# Single-residue variants of a nanobody against a HAD family hydrolase

The target was a HAD family hydrolase from the Terrabacteria group.

Target sequence: MAYQGVILDVDGTLILSNNAHAEAWVEAFAEFGYEVKFTQVRPLIGMGGDQIIPKFVPGLSDQQGKGKQIADKRKELIINKFSKELTPTNGARELILKMQSVGLRLIIASSASSQELSVLLKAGHIDDLLSQDEATTSNDAESSKPAPDIVQAALDRLNIPASQVVMLGDTPYDIESANKAGVDVIALRCGGFDDDQLENAIAIYNDPADLLTQFDSSPLAIQAITTA

Starting nanobody (VHH), numbered sequentially along the chain: QLQLVETGGGLVKPGGSLRLSCVVSGFTVSDSNMAWVRQAPGKELEWVSDIEGEGGEKYYADSVKGRFTISTDNAKNTLYLQMSSLKPEDTAVYYCARLDFSIDEPKYYWGQGTQVTVSS

Predicted structure:
């Protein structure tokens, strides 16, 4: 039960961006004639466009035509409009520093594109702590969460057994994705999903500051057996 | 009670034309997001075209753009798909659908479908 690596989600976990993503989807859909509601999109945040778009428009792919235009518009809105209002989750930077200080290897697993991820890390003031070279994004996977693809890509890059890796996330899609790859999840409430939706996580905390306060009693403090 | 009824399918040779009709009752075509979606044998659903209600924008999948035209006749409460320059790849069951986003969970109201077969 000792972990050596942590897979990090970004949106809703390290950055208060889940509402912005939902608003971006609403605007992107509306530009193409689909008047979807915020309350319909918000529960789906954490998945990528390959999952979200066909849930609203049957058979519409995010890879071509109107579906790609919607996906591209949503991305443009995040980068150019909503990113200006994004702030870190409470304690995100301090938690990252703590995890690094105790020797945990960190890698990002994000449903966002590489371009979006760059903007998000800057908005969270954590781009100096987390490198895109230590990230897996929608560019690295065929299917977004809840499919295991992005978590498996992160595991492959860590080259650490799944039993020694834990994911830090905020959505039921993080939990399902990681569990399918054999990775346990520590969940954060600050992403806006309730405890019922997060019930399959091994531990739940309010936000990064709460986890940091309880670090010594958390799963992250259990040291790996260091046998020679 | 919502009903969507597709007609106009059939067997046609490559290069031919067909017009599909979808007569609806229980709601107004002009106030609705209406779509054509098709499913070829053994394939997943493919969105073909939609229209944003009366006077709204029309959109087409790349595979049909320039060959298919979506339209409505609001007096007859009917949605159309004019298909020309048909190819064997257009062989599918074609469904008329209403996309409803006014409720908490998105809902799609479907017709029974009409078969289009393009072959020599």
């Amino acid at each position: 039960m000792a972990y050596q690596g942590v897979i990090l989600d970004v949106d809703g976990t390290l950055i208060l961006s889940n509402n912005a993503h939902a608003e971006a989807w609403v605007e992107a859909f509306a530009e193409f004639g689909y008047e979807v509601k915020f309350t319909q999109v918000r529960p789906l945040i954490g998945m990528g466009g390959d999952q979200i778009i066909p849930k609203f428009v049957p058979g519409l792919s995010d890879q071509q035509g109107k579906g790609k235009q919607i996906a591209d518009k949503r991305k443009e809105l995040i980068i150019n409009k909503f990113s200006k209002e994004l702030t870190p989750t409470n304690g995100a930077r301090e938690l990252i520093l703590k995890m690094q200080s105790v020797g945990l290897r960190l890698i990002i697993a994000s449903s966002a594109s590489s371009q979006e991820l760059s903007v998000l890390l800057k908005a969270g003031h954590i781009d100096d702590l987390l490198s895109q070279d230590e990230a897996t994004t929608s560019n690295d996977a065929e299917s977004s969460k809840p499919a295991p693809d992005i978590v498996q890509a992160a595991l492959d890059r860590l080259n650490i057994p799944a039993s020694q890796v834990v994911m830090l996330g905020d959505t039921p899609y993080d939990i399902e994705s990681a569990n399918k790859a054999g990775v346990d999840v520590i969940a954060l409430r600050c992403g806006g999903f309730d405890d019922d939706q997060l019930e399959n996580a091994i531990a739940i905390y309010n936000d990064p500051a709460d986890l940091l306060t309880q670090f010594d009693s958390s799963p992250l403090a259990i040291q790996a057996i260091t046998t020679a | 009670q919502l009903q969507l009824v597709e007609t106009g399918g059939g067997l046609v040779k490559p290069g031919g034309s067909l017009r599909l009709s979808c007569v609806v009752s229980g709601f107004t075509v002009s106030d609705s997001n209406m779509a054509w979606v098709r499913q070829a044998p053994g394939k997943e659903l493919e969105w073909v075209s939609d229209i944003e209600g009366e006077g709204g924008e029309k959109y087409y999948a790349d595979s049909v753009k320039g060959r298919f035209t979506i339209s409505t006749d609001n007096a007859k409460n009917t949605l159309y798909l004019q298909m020309s320059s048909l190819k064997p790849e257009d062989t599918a069951v074609y469904y008329c659908a209403r996309l409803d986003f006014s409720i908490d969970e998105p809902k799609y109201y479907w017709g029974q479908g009409t078969q289009v077969t393009v072959s020599s």

All structures and effects on binding were predicted computationally, not measured.

## E52D

With E52D in CDR2, the binder was predicted to rank alongside the starting design, which remained the baseline. Glu52 lay against the target's Gly33 and hydrogen-bonded to its backbone, whereas the shorter Asp52 only grazed it. This suggested that the hydrogen bond contributed little.

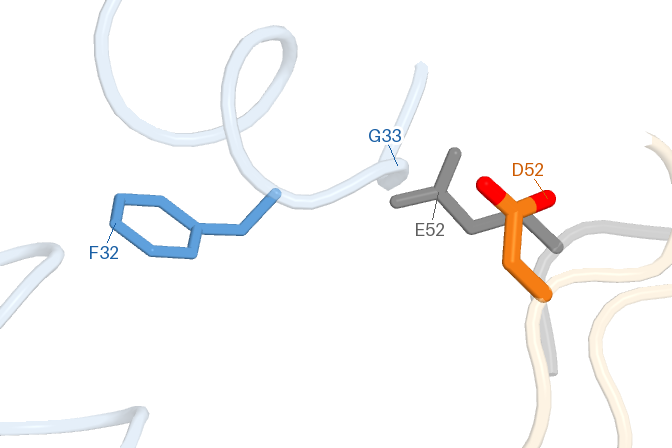
E52D beside target Phe32 and Gly33, with the old side chain in gray, the new one in orange and target residues in blue. Each close-up shows one of several predicted models, with close polar atoms joined by dashes; some don't hold up in repeat predictions, and the text doesn't count them.

## D104I

On this prediction, D104I in CDR3 made binding weaker, and the change was dropped. Asp104 had only marginal contact with the target's Gln40, while Ile104 formed a backbone hydrogen bond to it. These contacts did not explain the loss.

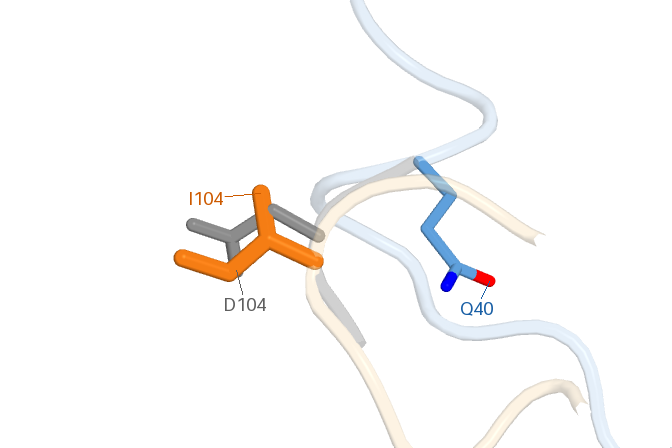
D104I with target Gln40.

## Y108V

After Y108V in CDR3, the binder showed a large loss in predicted affinity, so Tyr108 was kept. The tyrosine had hydrogen-bonded to the backbone of target Lys55 and Phe56 and rested against Phe56 and Pro58. The variant could not be placed on the target with confidence, possibly because the short, branched valine lacked the reach to cover this surface.

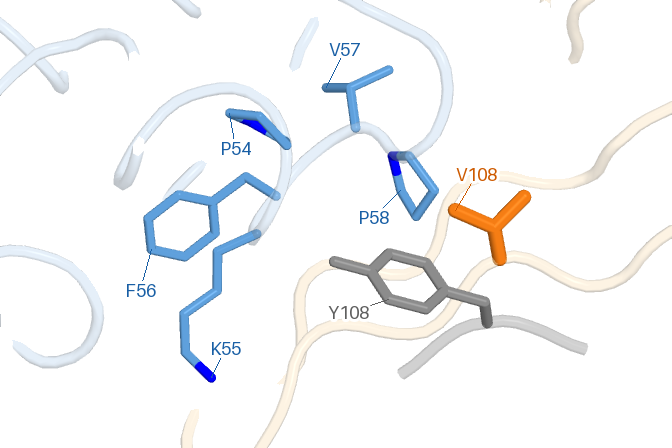
Y108V with the target segment from Pro54 to Pro58.

## F101E

With F101E in CDR3, the binder was predicted to rank far below the baseline, which stayed unchanged. Phe101 had nestled against target Tyr34, Val36 and Phe56 and made a backbone hydrogen bond to Gln40. No reliable binding mode emerged for the variant. A carboxylate, which is costly to remove from water, probably suited this largely nonpolar patch poorly.

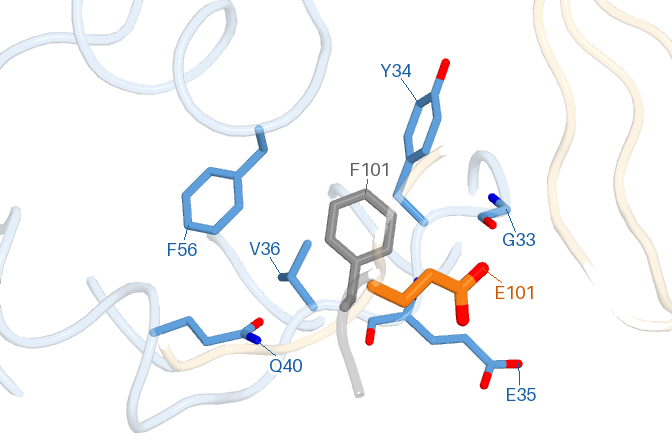
F101E laid onto the earlier design's pose, with target residues including Tyr34, Val36, Gln40 and Phe56.

## Y59H

In the model, Y59H in CDR2 made binding much weaker, and it was not retained. Tyr59 had lain against the target's Phe32 and Lys66. The variant's placement was too uncertain to assign contacts, but the smaller, more polar histidine ring may have covered these side chains less well.

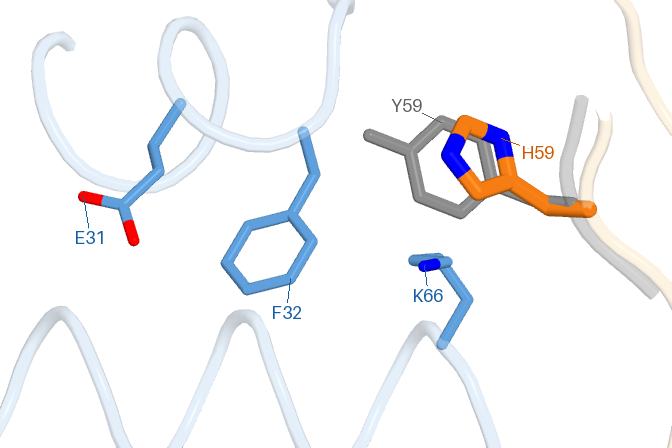
Y59H with target Glu31, Phe32 and Lys66.

## Y59W

After Y59W, the binder showed a gain in predicted affinity, and this variant became the baseline. Trp59 kept the tyrosine's contacts with target Phe32 and Lys66 and also reached Gln69. The larger indole plausibly offered more surface to the phenyl ring and the lysine's aliphatic stem, consistent with the poor result for histidine.

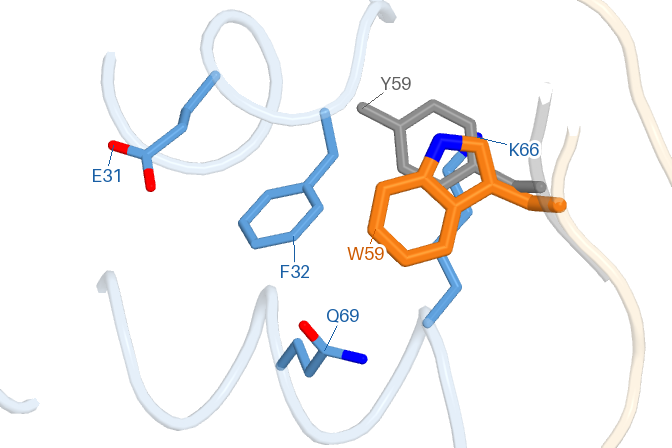
Y59W with target Glu31, Phe32, Lys66 and Gln69.

## E52D in the Trp59 background

With E52D added to Y59W, the binder was predicted to rank level with the baseline, and Glu52 stayed. In this background, glutamate and aspartate alike only brushed target Phe32 and Gly33, so shortening the side chain apparently sacrificed little.

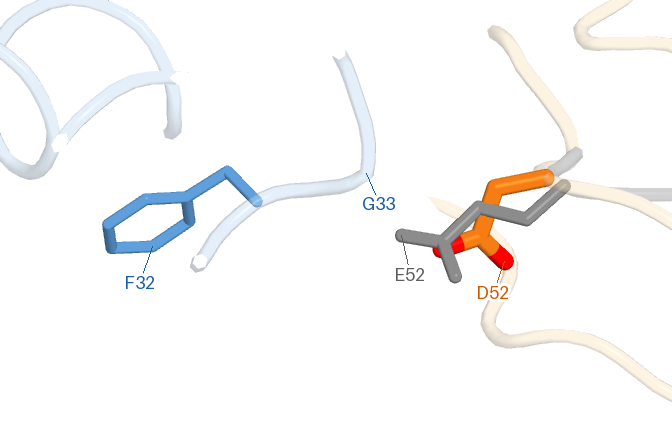
E52D with target Phe32 and Gly33.

## Y108M

On this prediction, Y108M left binding about the same, and the baseline kept its tyrosine. Here Tyr108 sat against target Val57 and Pro58, without the hydrogen bonds seen in the starting design. Met108 retained the Pro58 contact, while the binder's framework residue Trp47 picked up Val57.

Set against valine, which was tested on the earlier baseline, this suggested that hydrophobic reach toward Pro58 mattered more than a ring or a hydroxyl group.

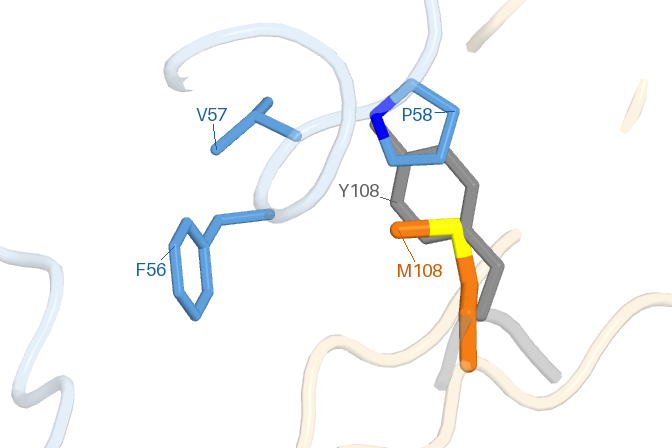
Y108M with target Phe56, Val57 and Pro58.

## F101N

After F101N, predicted affinity fell far below that of the baseline, and the change was discarded. Phe101 had contacted target Tyr34, Glu35, Val36 and Phe56, whereas the variant yielded no dependable model of the complex. Because asparagine is neutral, the likelier cause shared with F101E was the loss of a large hydrophobic side chain, rather than charge alone.

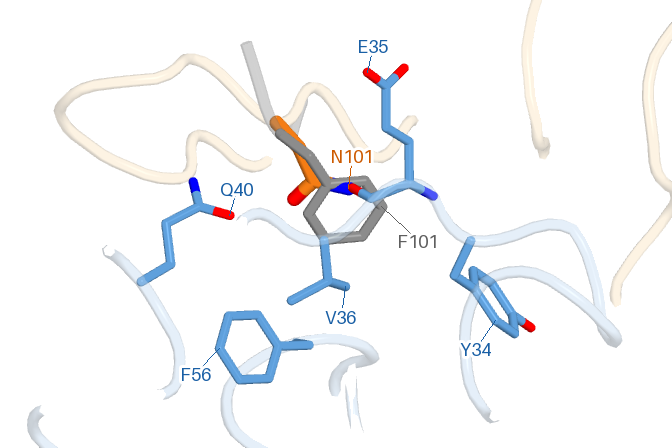
F101N with target Tyr34, Glu35, Val36, Gln40 and Phe56.

## N33L

With N33L in CDR1, the binder was predicted to rank above the baseline, and the change was carried forward with Y59W. The binder's Asn33 had hydrogen-bonded to the backbone of the target's Gly33, while Leu33 instead leaned on the neighboring Tyr34. Elsewhere, binder Trp47 gained contact with target Val57, and binder Leu99 lost contact with Tyr34.

Nonpolar contact with the tyrosine ring may have been worth more than a hydrogen bond that water could also supply.

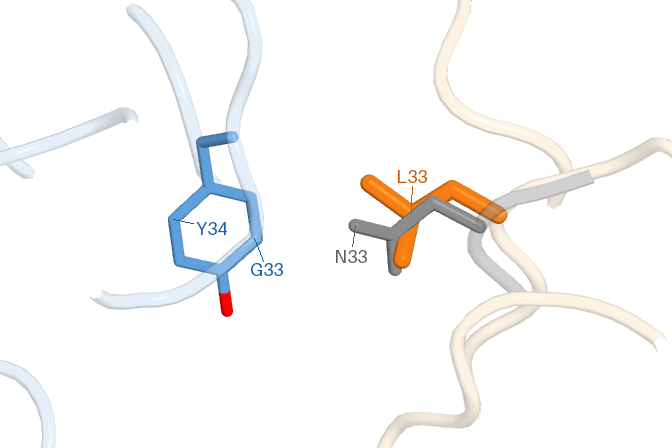
N33L with target Gly33 and Tyr34.

## W59Y

In the model, W59Y made binding weaker in the Leu33 background, so Trp59 was retained. The tryptophan contacted target Phe32 and Lys66, but the restored tyrosine kept only Lys66. Trp59 no longer engaged Gln69 in this baseline, so its advantage more likely came from better coverage around Phe32 and Lys66.

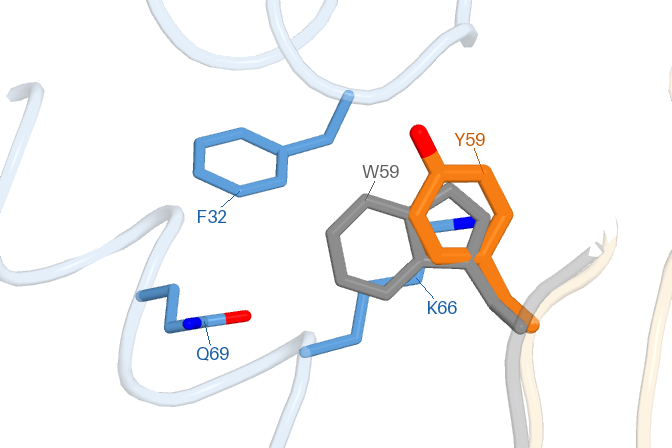
W59Y with target Phe32, Lys66 and Gln69.

## E52D in the Leu33 and Trp59 background

After E52D, predicted affinity was on a par with the baseline, which again kept Glu52. The glutamate rested against target Gly33, and the aspartate scarcely reached it. In every background tested, the length of this acidic side chain thus appeared unimportant.

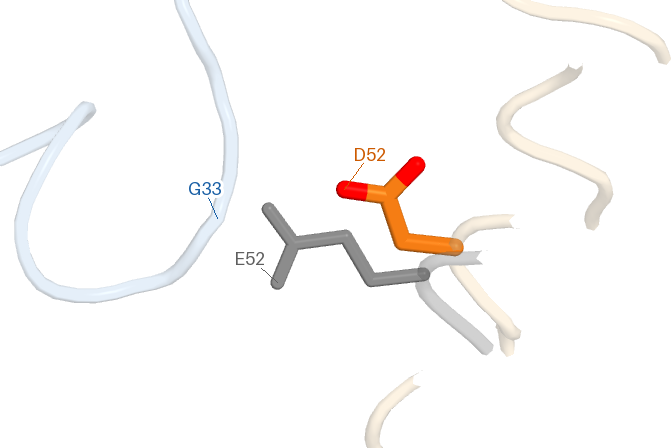
E52D with target Gly33.

## F101V

With F101V, the binder was predicted to rank below the baseline, and Phe101 was kept. Val101 preserved the contact with target Glu35 and the backbone hydrogen bond to Gln40, but lost Tyr34, Val36 and Phe56.

The wider interface also shifted. Binder Leu45, Asp62 and Leu99 gained contact with target Pro58, Gln64 and Tyr34, respectively, while binder Trp47, Asp50 and Pro106 lost their respective packing against Val57, Tyr34 and Gln40. Unlike the polar replacements, valine still gave a defined complex, but it seemed too small to fill the site.

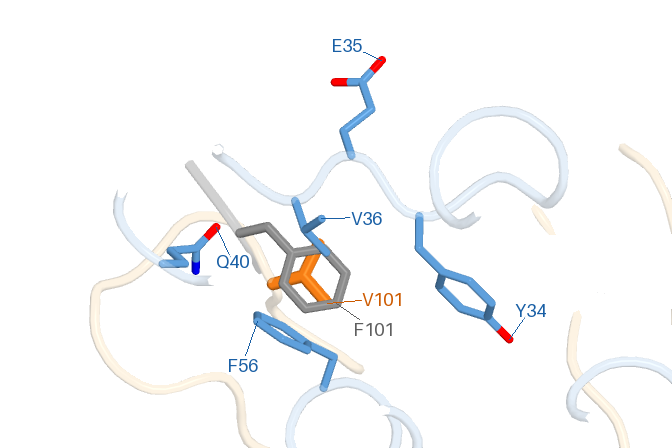
F101V with target Tyr34, Glu35, Val36, Gln40 and Phe56.

## I103D

On this prediction, I103D in CDR3 made binding stronger, and the variant became the baseline. Both Ile103 and Asp103 formed a backbone hydrogen bond to target Gln40, so the contacts did not account for the gain. Attraction to the target's nearby Lys37 was a possibility, although no salt bridge was seen.

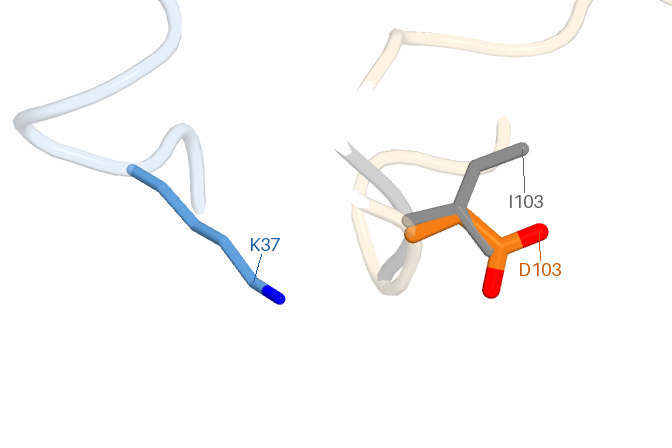
I103D with target Lys37.

## Final design

The best design combined N33L, Y59W and I103D. It was predicted to bind far better than the starting nanobody, and its interface was modelled with confidence.

Final sequence: QLQLVETGGGLVKPGGSLRLSCVVSGFTVSDSLMAWVRQAPGKELEWVSDIEGEGGEKWYADSVKGRFTISTDNAKNTLYLQMSSLKPEDTAVYYCARLDFSDDEPKYYWGQGTQVTVSS

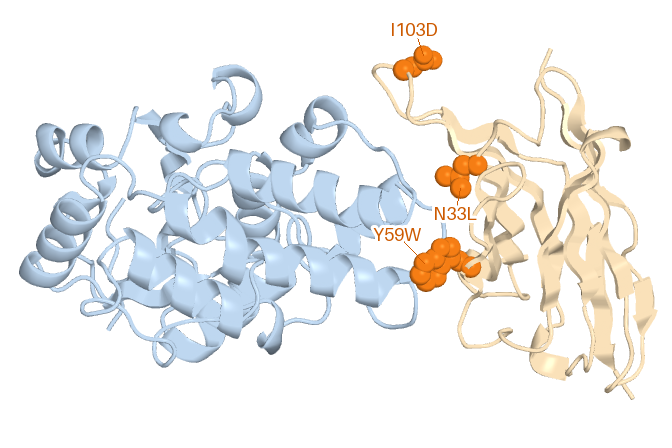
The final complex, with the target in pale blue, the binder in pale orange and the side chains changed by N33L, Y59W and I103D as orange spheres.

## What the predictions favored

The predictions favored large hydrophobic side chains on the target's nonpolar patches. The binder's Phe101 covered target Tyr34, Val36 and Phe56 and outperformed every replacement tried. Against target Phe32 and Lys66, position 59 did best with tryptophan, then tyrosine, then histidine. Position 108 appeared to need a side chain long enough to reach target Pro58, with tyrosine and methionine both serving. Leucine was preferred to asparagine at binder position 33, beside target Tyr34.

Added hydrophobicity did not help everywhere: aspartate was favored over isoleucine at binder positions 103 and 104, and position 52 accepted either acidic residue.

Several other binder residues supported the final interface but were never varied, so their preferences remained untested. Trp47, Leu99 and Trp110 lay along the target loop from Val57 to Leu60, and Pro106 met Gln40 and Phe56. Asp50 hydrogen-bonded to target Tyr34 and formed a salt bridge with Lys66, while Ser102 made a backbone hydrogen bond to Lys37.

The predictions weighed most heavily against charged or polar residues at binder position 101, histidine at 59 and valine at 108, and less severely against valine at 101 and isoleucine at 104.